Student: The target is glutamate racemase from Clostridia. Its sequence is: MLPVQPVGVFDSGVGGLTVAREITRQLPAETIIYFGDTAHVPYGSRPVDELIHFADTIVGFLIARGAKAIVDACNTTSAVALPYLRQKYSIPIIGVIEPGVEAALQATKNGRIGVIATEATIASDAHRRALLSRGKEVQVFTRACPPFVPLVEAGIVAGPRVEGVVAECLESLLQAGIDTLILGCTHYPFLAPVIQDLAGPGVTLVDPAAATVRELKSVLAAGGGLRGPHGSRAHEFYVSGDPRSFNEVGFKLIGWPELAGTRKLALDFREKGTPG

The starting design is a 94-residue minibinder: SEEEEDQRYNLRVARRLLFQIILLAKRNGFINVLPDGDVEPGSVGSLSADVRRQFRHFARKLARVLAELARPELTAEVRYLMRMLRKIRRMVRQ

The predicted pose of the binder on its target:
């Protein structure tokens, strides 16, 4: 890898901008190429083979654009596609599950950890397995929250509808007495104010983004790939759907003027063979 | 209508907030929950600073949501939720 090469980031939609934002905070010299697969959002209800194929197609694009490392910002593809991608590609590919799990284990005091995520992520059981594999005695409580991604993608992150939807999703987790809640989807941090308000001050929210970017920094440092203090280059943003819609929602959520330069890119998602 | 949907969502939130307040107080021994759903003082006479902070957070939010629910008309369910919140607040002060 070369220091001047960009970092690739991908997600199903606008949610991965939370990871991109964290890269600019921790690694301000790095250049980002972002791909949001907005034509296929939501990912959370899709078959595993389809998700692996989408992730493979996007990773291929990011590598072709010169990425030195890739962050799979999507919890869903991190849960189901990451082993396949790491076997296929030689560049570092960093997912969000393991860093989020580590942060939650450090945060919990009572050992009762909640996870909210997409249906596909919950069905994979990836967070539970990762949490239990660390040797610390914890109890894990999970809940799929299918309405959350569509709300965030529409830019609807506050008001009575959002409060009602969030309250319903959190109910069983709060009844279980969790003190730590993993936001197991890149879209969910945009709901964090409502989630925190309904969960109360006794629950620590864990957004995996910060821990994921700390891992990215470590990987780049080990590979001699950290960009020097030469000043930033322009980030590039691509989407498979309408770039105006992505820009409008993304600006509402994170306030970045550079999203106005988002380009539509229709990758060839057609299956080229049966994945293993 | 949109206003009717907002009220349904707000009522759902209010019920869950009251449940959280009761659970917090019961779990810390401050109240007992009776078979009819009513509450009475428990064996613990006071709440820790941390539990009191959590209680104030939920109680304040519930009060705000109940104020919104009362604007069009004060229904029987909203009155019940208000009475329960007031009752538990008195127990916390004592």
């Amino acid at each position: 890898m070369l220091p001047v090469q960009p970092v690739g980031v991908f997600d199903s939609g606008v949610g991965g901008l939370t990871v991109a934002r964290e890269i600019t905070r921790q690694l301000p010299a790095e250049t980002i190429i972002y791909f949001g697969d907005t034509a296929h959002v939501p990912y959370g209800s899709r078959p595993v083979d389809e998700l692996i194929h989408f992730a493979d197609t996007i990773v291929g694009f990011l590598i072709a654009r010169g990425a030195k490392a890739i962050v799979d910002a999507c919890n869903t593809t991190s849960a189901v596609a990451l082993p396949y991608l790491r076997q296929k590609y030689s560049i570092p590919i960093i997912g969000v599950i393991e860093p989020g799990v580590e942060a939650a284990l450090q945060a919990t005091k009572n050992g009762r950890i909640g996870v909210i995520a997409t249906e596909a992520t919950i069905a994979s059981d990836a967070h539970r397995r990762a949490l239990l594999s660390r040797g610390k005695e914890v109890q894990v409580f999970t809940r799929a929250c299918p309405p959350f991604v569509p709300l965030v993608e529409a830019g609807i992150v506050a008001g009575p509808r959002v409060e009602g939807v969030v309250a319903e999703c959190l109910e069983s987790l709060l009844q279980a007495g969790i003190d730590t809640l993993i936001l197991g989807c890149t879209h969910y941090p945009f709901l964090a104010p409502v989630i925190q308000d309904l969960a109360g001050p006794g629950v620590t929210l864990v957004d995996p983004a910060a821990a994921t970017v700390r891992e990215l920094k470590s990987v780049l440092a080990a590979g001699g790939g950290l960009r020097g203090p030469h000043g930033s280059r322009a980030h590039e943003f691509y989407v498979s759907g309408d770039p105006r819609s992505f820009n409008e929602v993304g600006f509402k959520l994170i306030g970045w003027p550079e999203l106005a330069g988002t380009r539509k890119l229709a990758l060839d998602f057609r299956e080229k063979g049966t994945p293993g | 209508s949109e206003e009717e949907e907002d009220q349904r969502y707000n009522l759902r939130v209010a019920r869950r907030l009251l449940f959280q307040i009761i659970l917090l107080a019961k779990r810390n021994g401050f109240i007992n929950v009776l078979p009819d759903g009513d509450v009475e003082p428990g064996s613990v006479g006071s709440l820790s600073a941390d539990v009191r902070r959590q209680f104030r957070h939920f109680a304040r939010k519930l009060a705000r949501v109940l104020a919104e629910l009362a604007r069009p008309e004060l229904t029987a369910e909203v009155r019940y939720l208000m009475r329960m919140l007031r009752k538990i607040r008195r127990m916390v002060r004592q």

What does the site look like?

Tutor: It is a mostly helical surface where acidic residues (E163, E168, E171, D197) surround a nonpolar patch (A167, L174, L198), with P160 and the loop around P201 at its edges. The binder meets it with two helices. All structures and binding effects here come from evaluating computer-modelled interfaces, not from measurement.

Student: Call the best design so far the template. Binder V13, on helix 1, rests against target E163. What does V13→F do?

Tutor: Predicted affinity falls sharply, and no reliable bound arrangement emerges. The ring is probably too large for the space valine occupies.

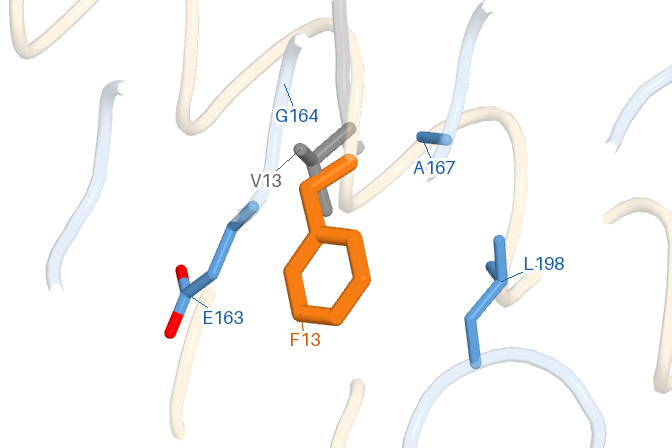
V13→F beside target E163, G164, A167 and L198, with the old side chain gray, the new one orange and target residues blue. Here and below, any dashes link polar atoms that lie close in one sampled model; the text goes by what most predictions agree on, which may be fewer bonds.

Student: Binder R12 forms a salt bridge with target E168. What about R12→E?

Tutor: There is a large decrease in predicted affinity, and the binder's placement becomes uncertain. Reversing the charge likely turns attraction to E168 into repulsion.

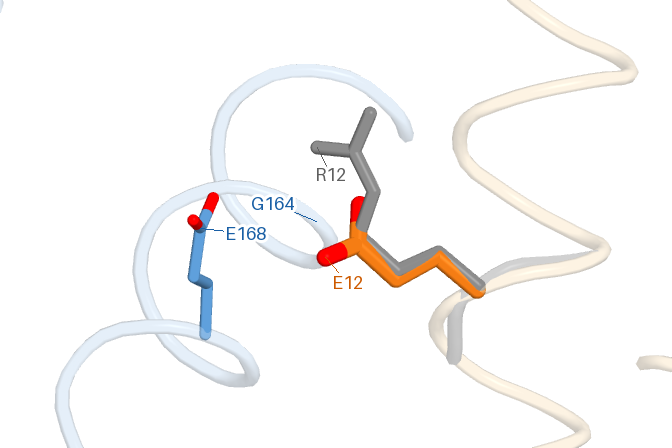
R12→E, overlaid on the template's pose, near target G164 and E168.

Student: Binder R27 hydrogen-bonds to the backbone of target Q175. On helix 2, K61 pairs with target E163 and D197 and touches L198. Suppose R27→L comes with K61→H?

Tutor: Predicted affinity falls steeply, with no dependable model of the complex. Leucine's side chain cannot donate that hydrogen bond, and histidine is short and mostly uncharged, so either edit could be responsible.

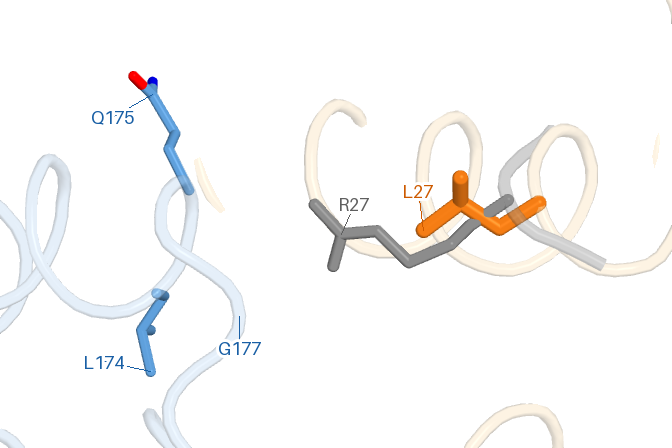
R27→L, superimposed on the template's pose, with target L174, Q175 and G177.

Student: Binder R53 and Q54, on helix 2, both lie against target P201. How do R53→A and Q54→R fare together?

Tutor: The pair greatly decreases predicted affinity and leaves the docking unresolved. Alanine may give up contact, or arginine may fit poorly against the loop; this variant cannot separate the two.

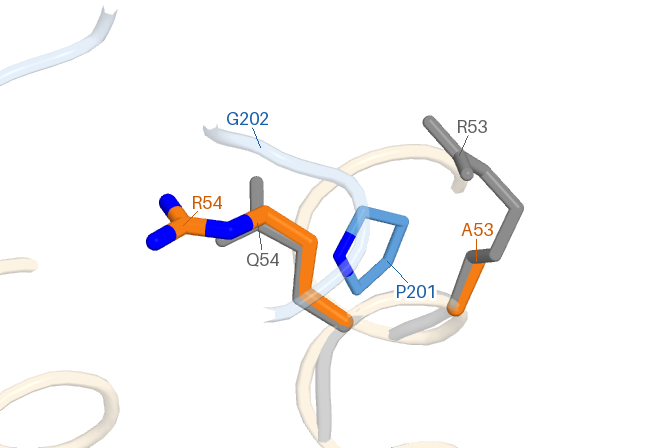
R53→A and Q54→R, placed on the template's pose, beside target P201 and G202.

Student: On helix 1, binder L23 only grazes target L174 and Q175. What happens with L23→Y?

Tutor: Predicted affinity falls far below the template's. There is no trustworthy pose to explain it, though a bulky, rigid tyrosine may crowd this edge.

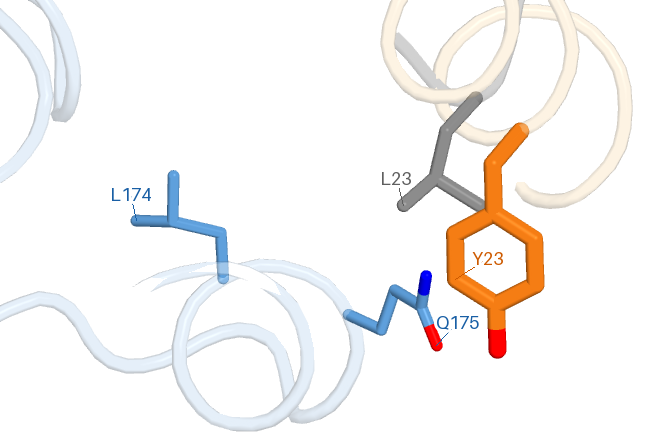
L23→Y next to target L174 and Q175.

Student: Binder F58, on helix 2, covers target A199 and G200. And F58→L?

Tutor: A large fall in predicted affinity follows, without a clear binding mode. Alanine and glycine leave the target's backbone exposed, and a broad ring plausibly covers it better than a branched leucine.

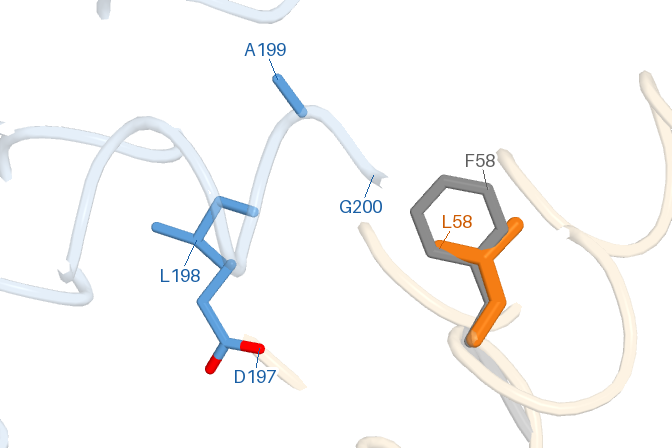
F58→L, overlaid on the template's pose, with target D197, L198, A199 and G200.

Student: Its neighbor H57 hydrogen-bonds to the side chain and backbone of target D197 and leans on P201. What does H57→F give?

Tutor: Predicted affinity decreases greatly, and the binder cannot be placed with confidence. Phenylalanine keeps a ring but lacks the nitrogens, suggesting that the hydrogen bonds matter. The starting design is still the template.

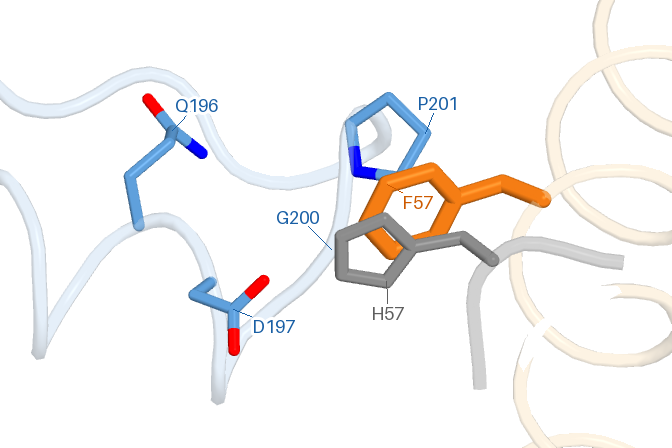
H57→F among target Q196, D197, G200 and P201.

Student: Binder F19, on helix 1, sits against target Q175. How about F19→Q?

Tutor: Predicted affinity rises, and this variant becomes the template. Q19 only brushes target E171 and Q175, while binder R16 loses its packing against E168, so the contacts don't explain the gain. A polar side chain may simply suit these polar neighbors.

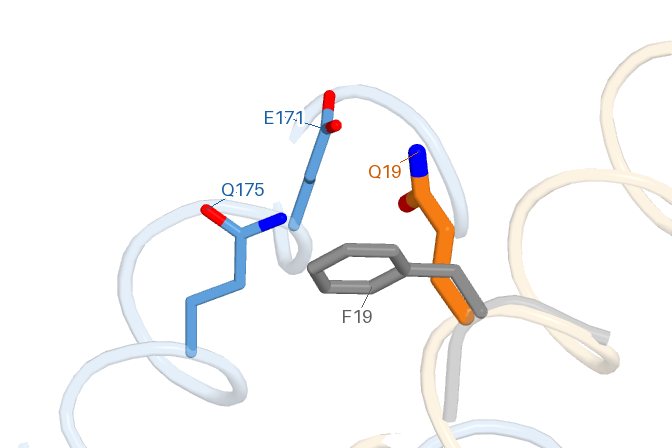
F19→Q beside target E171 and Q175.

Student: In this template, binder N10 hardly reaches target P160, and Q19 has just those light contacts. What do N10→E and Q19→R do together?

Tutor: They increase predicted affinity, and both carry forward. E10 rests on target P160, and R19 forms a salt bridge with E171. Binder R16 regains contact with target E168, while R12 loses contact with G164. The new charge pair is a plausible cause, but this variant alone cannot assign credit.

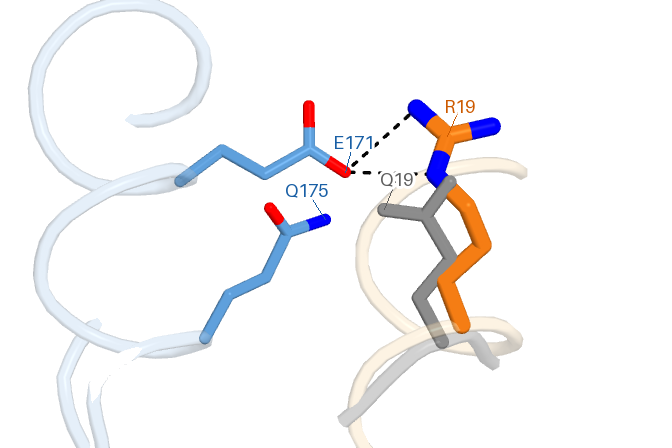
Q19→R with target E171 and Q175.

Student: Back at binder H57, with its hydrogen bonds to target D197, what about H57→L?

Tutor: Predicted affinity falls heavily, and no convincing complex appears. Both an aromatic and an aliphatic replacement fare badly, which suggests that nonpolar packing cannot stand in for histidine's hydrogen bonds.

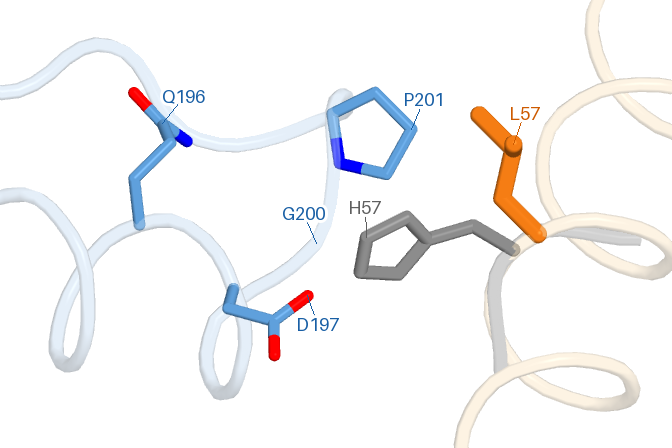
H57→L, superimposed on the template's pose, near target Q196, D197, G200 and P201.

Student: Binder F58 lies over target A199 and G200, and K61 bridges E163 and D197. What if F58→M is combined with K61→L?

Tutor: The decrease in predicted affinity is large, and the bound geometry is uncertain. The variant removes both a flat ring and a positive charge between two acids. Either loss, or both, could account for it.

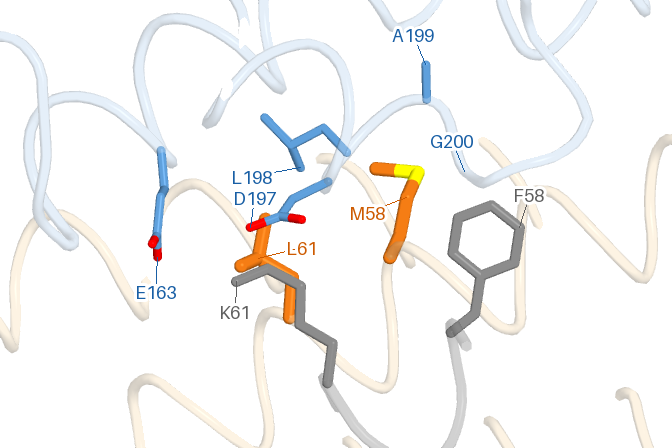
F58→M and K61→L with target E163, D197, L198, A199 and G200.

Student: Binder R16, on helix 1, lies along target A167, E168 and E171, forming a salt bridge with E171. What does R16→F do?

Tutor: Predicted affinity increases, so F16 joins the template. The ring contacts target A167 and E171 and reaches L174 and L198, probably burying the nonpolar patch better than arginine does. Charge pairing continues around it: binder R19 keeps its bridge to E171 and now packs there too, while R12 gains contact with target G164 and a salt bridge to E168.

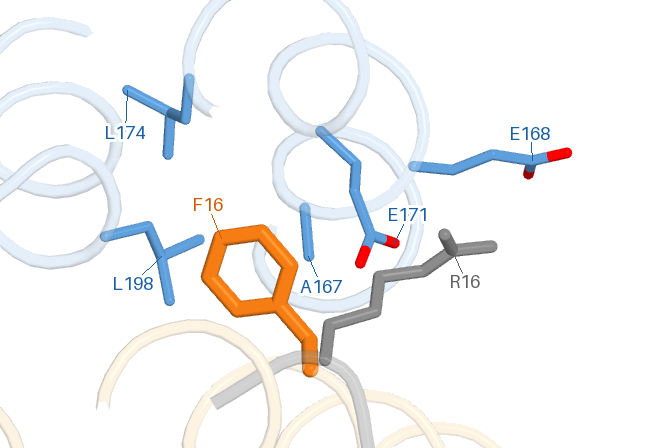
R16→F among target A167, E168, E171, L174 and L198.

Student: Binder V13 still touches target E163. How does V13→K compare?

Tutor: Predicted affinity falls, and valine stays. K13 does form a salt bridge with E163, but binder E10 now sits near that same acid and loses contact with P160. Binder Y9 and R12 also come off target G164. The longer side chain seems to cost more in surrounding fit than its charge earns.

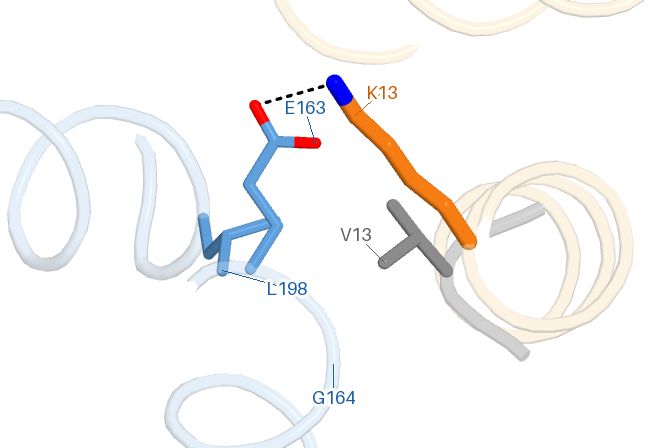
V13→K near target E163, G164 and L198.

Student: What about R53→N alone, where the binder's arginine meets target P201?

Tutor: Predicted affinity is essentially unchanged, and the template keeps R53. Asparagine scarcely reaches P201, so that contact appears dispensable. This casts suspicion on Q54→R in the earlier pair, although asparagine is not alanine and the template differs.

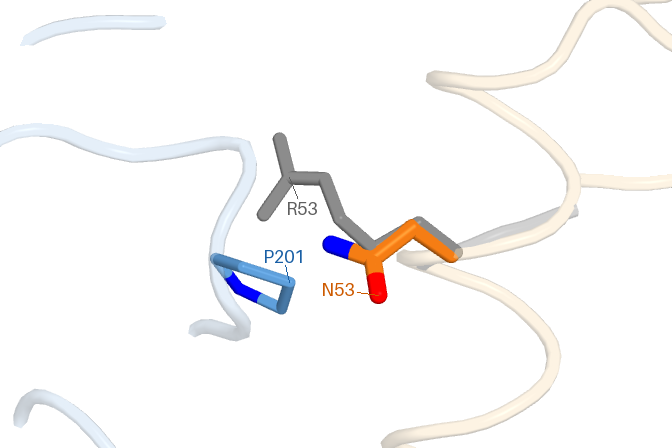
R53→N beside target P201.

Student: And V13→H, replacing the binder's valine against target E163?

Tutor: It brings a steep fall in predicted affinity. H13 contacts target L198 instead, binder Y9 and R12 lose G164, and R12's bridge to E168 breaks. Phenylalanine, lysine and histidine differ chemically but are all larger than valine, so limited room is the likeliest explanation.

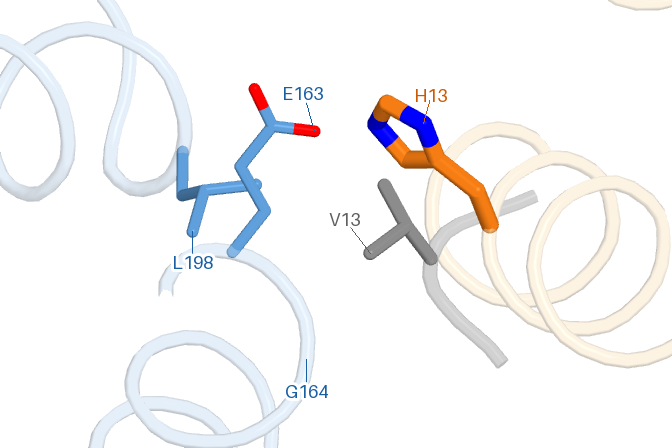
V13→H with target E163, G164 and L198.

Student: Binder E10 rests on target P160. What happens with the reversal E10→N?

Tutor: Predicted affinity holds about level, so E10 stays. N10 also contacts P160, though binder Y9 loses G164. A charge seems unnecessary here, which points to Q19→R as the useful half of that earlier pair.

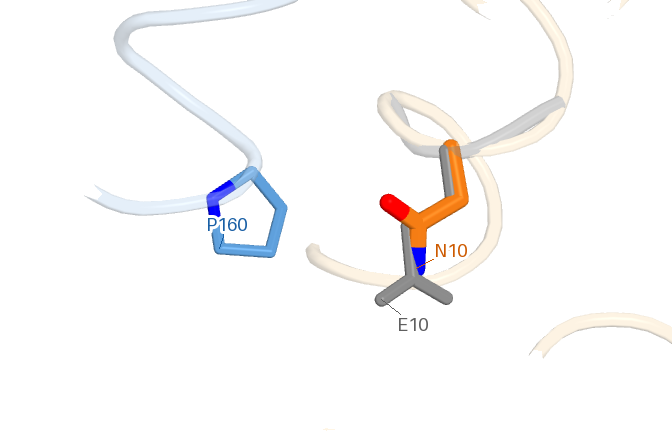
E10→N next to target P160.

Student: Which design ranks best overall?

Tutor: The current template, which carries N10→E, R16→F and F19→R relative to the start. Its predicted affinity is far higher, and its interface is modelled with confidence. Its sequence is: SEEEEDQRYELRVARFLLRQIILLAKRNGFINVLPDGDVEPGSVGSLSADVRRQFRHFARKLARVLAELARPELTAEVRYLMRMLRKIRRMVRQ

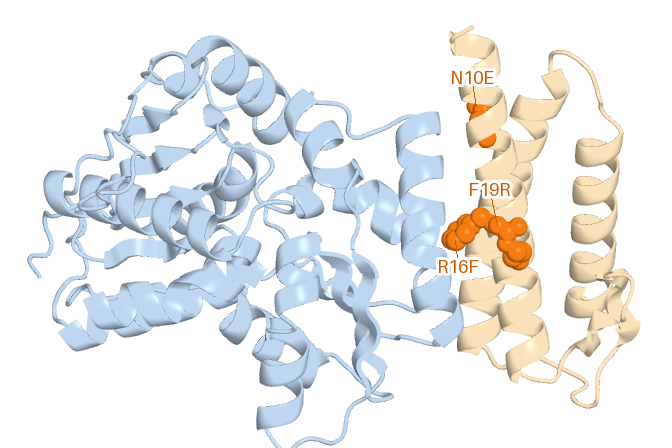
The whole final complex, with the target pale blue, the binder pale orange and side chains that differ from the start as orange spheres.

Student: What does this target want from a binder?

Tutor: The predictions favor a nonpolar center flanked by positive charges. On binder helix 1, that means an aromatic ring at 16 over target A167, L174 and L198, arginines at 12 and 19 facing E168 and E171, and a compact valine at 13. On helix 2, they favor histidine at 57 to hydrogen-bond with target D197, and phenylalanine at 58 over A199 and G200.

Binder K61, between target E163 and D197, looks worth keeping, as do binder R27 and Q54, though the evidence for these comes only from paired edits. Positions 10 and 53 tolerate asparagine. The predictions disfavor extra bulk at 13 or 23, an acid at 12, a nonpolar side chain at 57 and loss of the ring at 58. They also suggest judging a salt bridge by its surroundings: adding one at 13 does not offset lost packing, while giving one up at 16 to cover the nonpolar patch raises predicted affinity.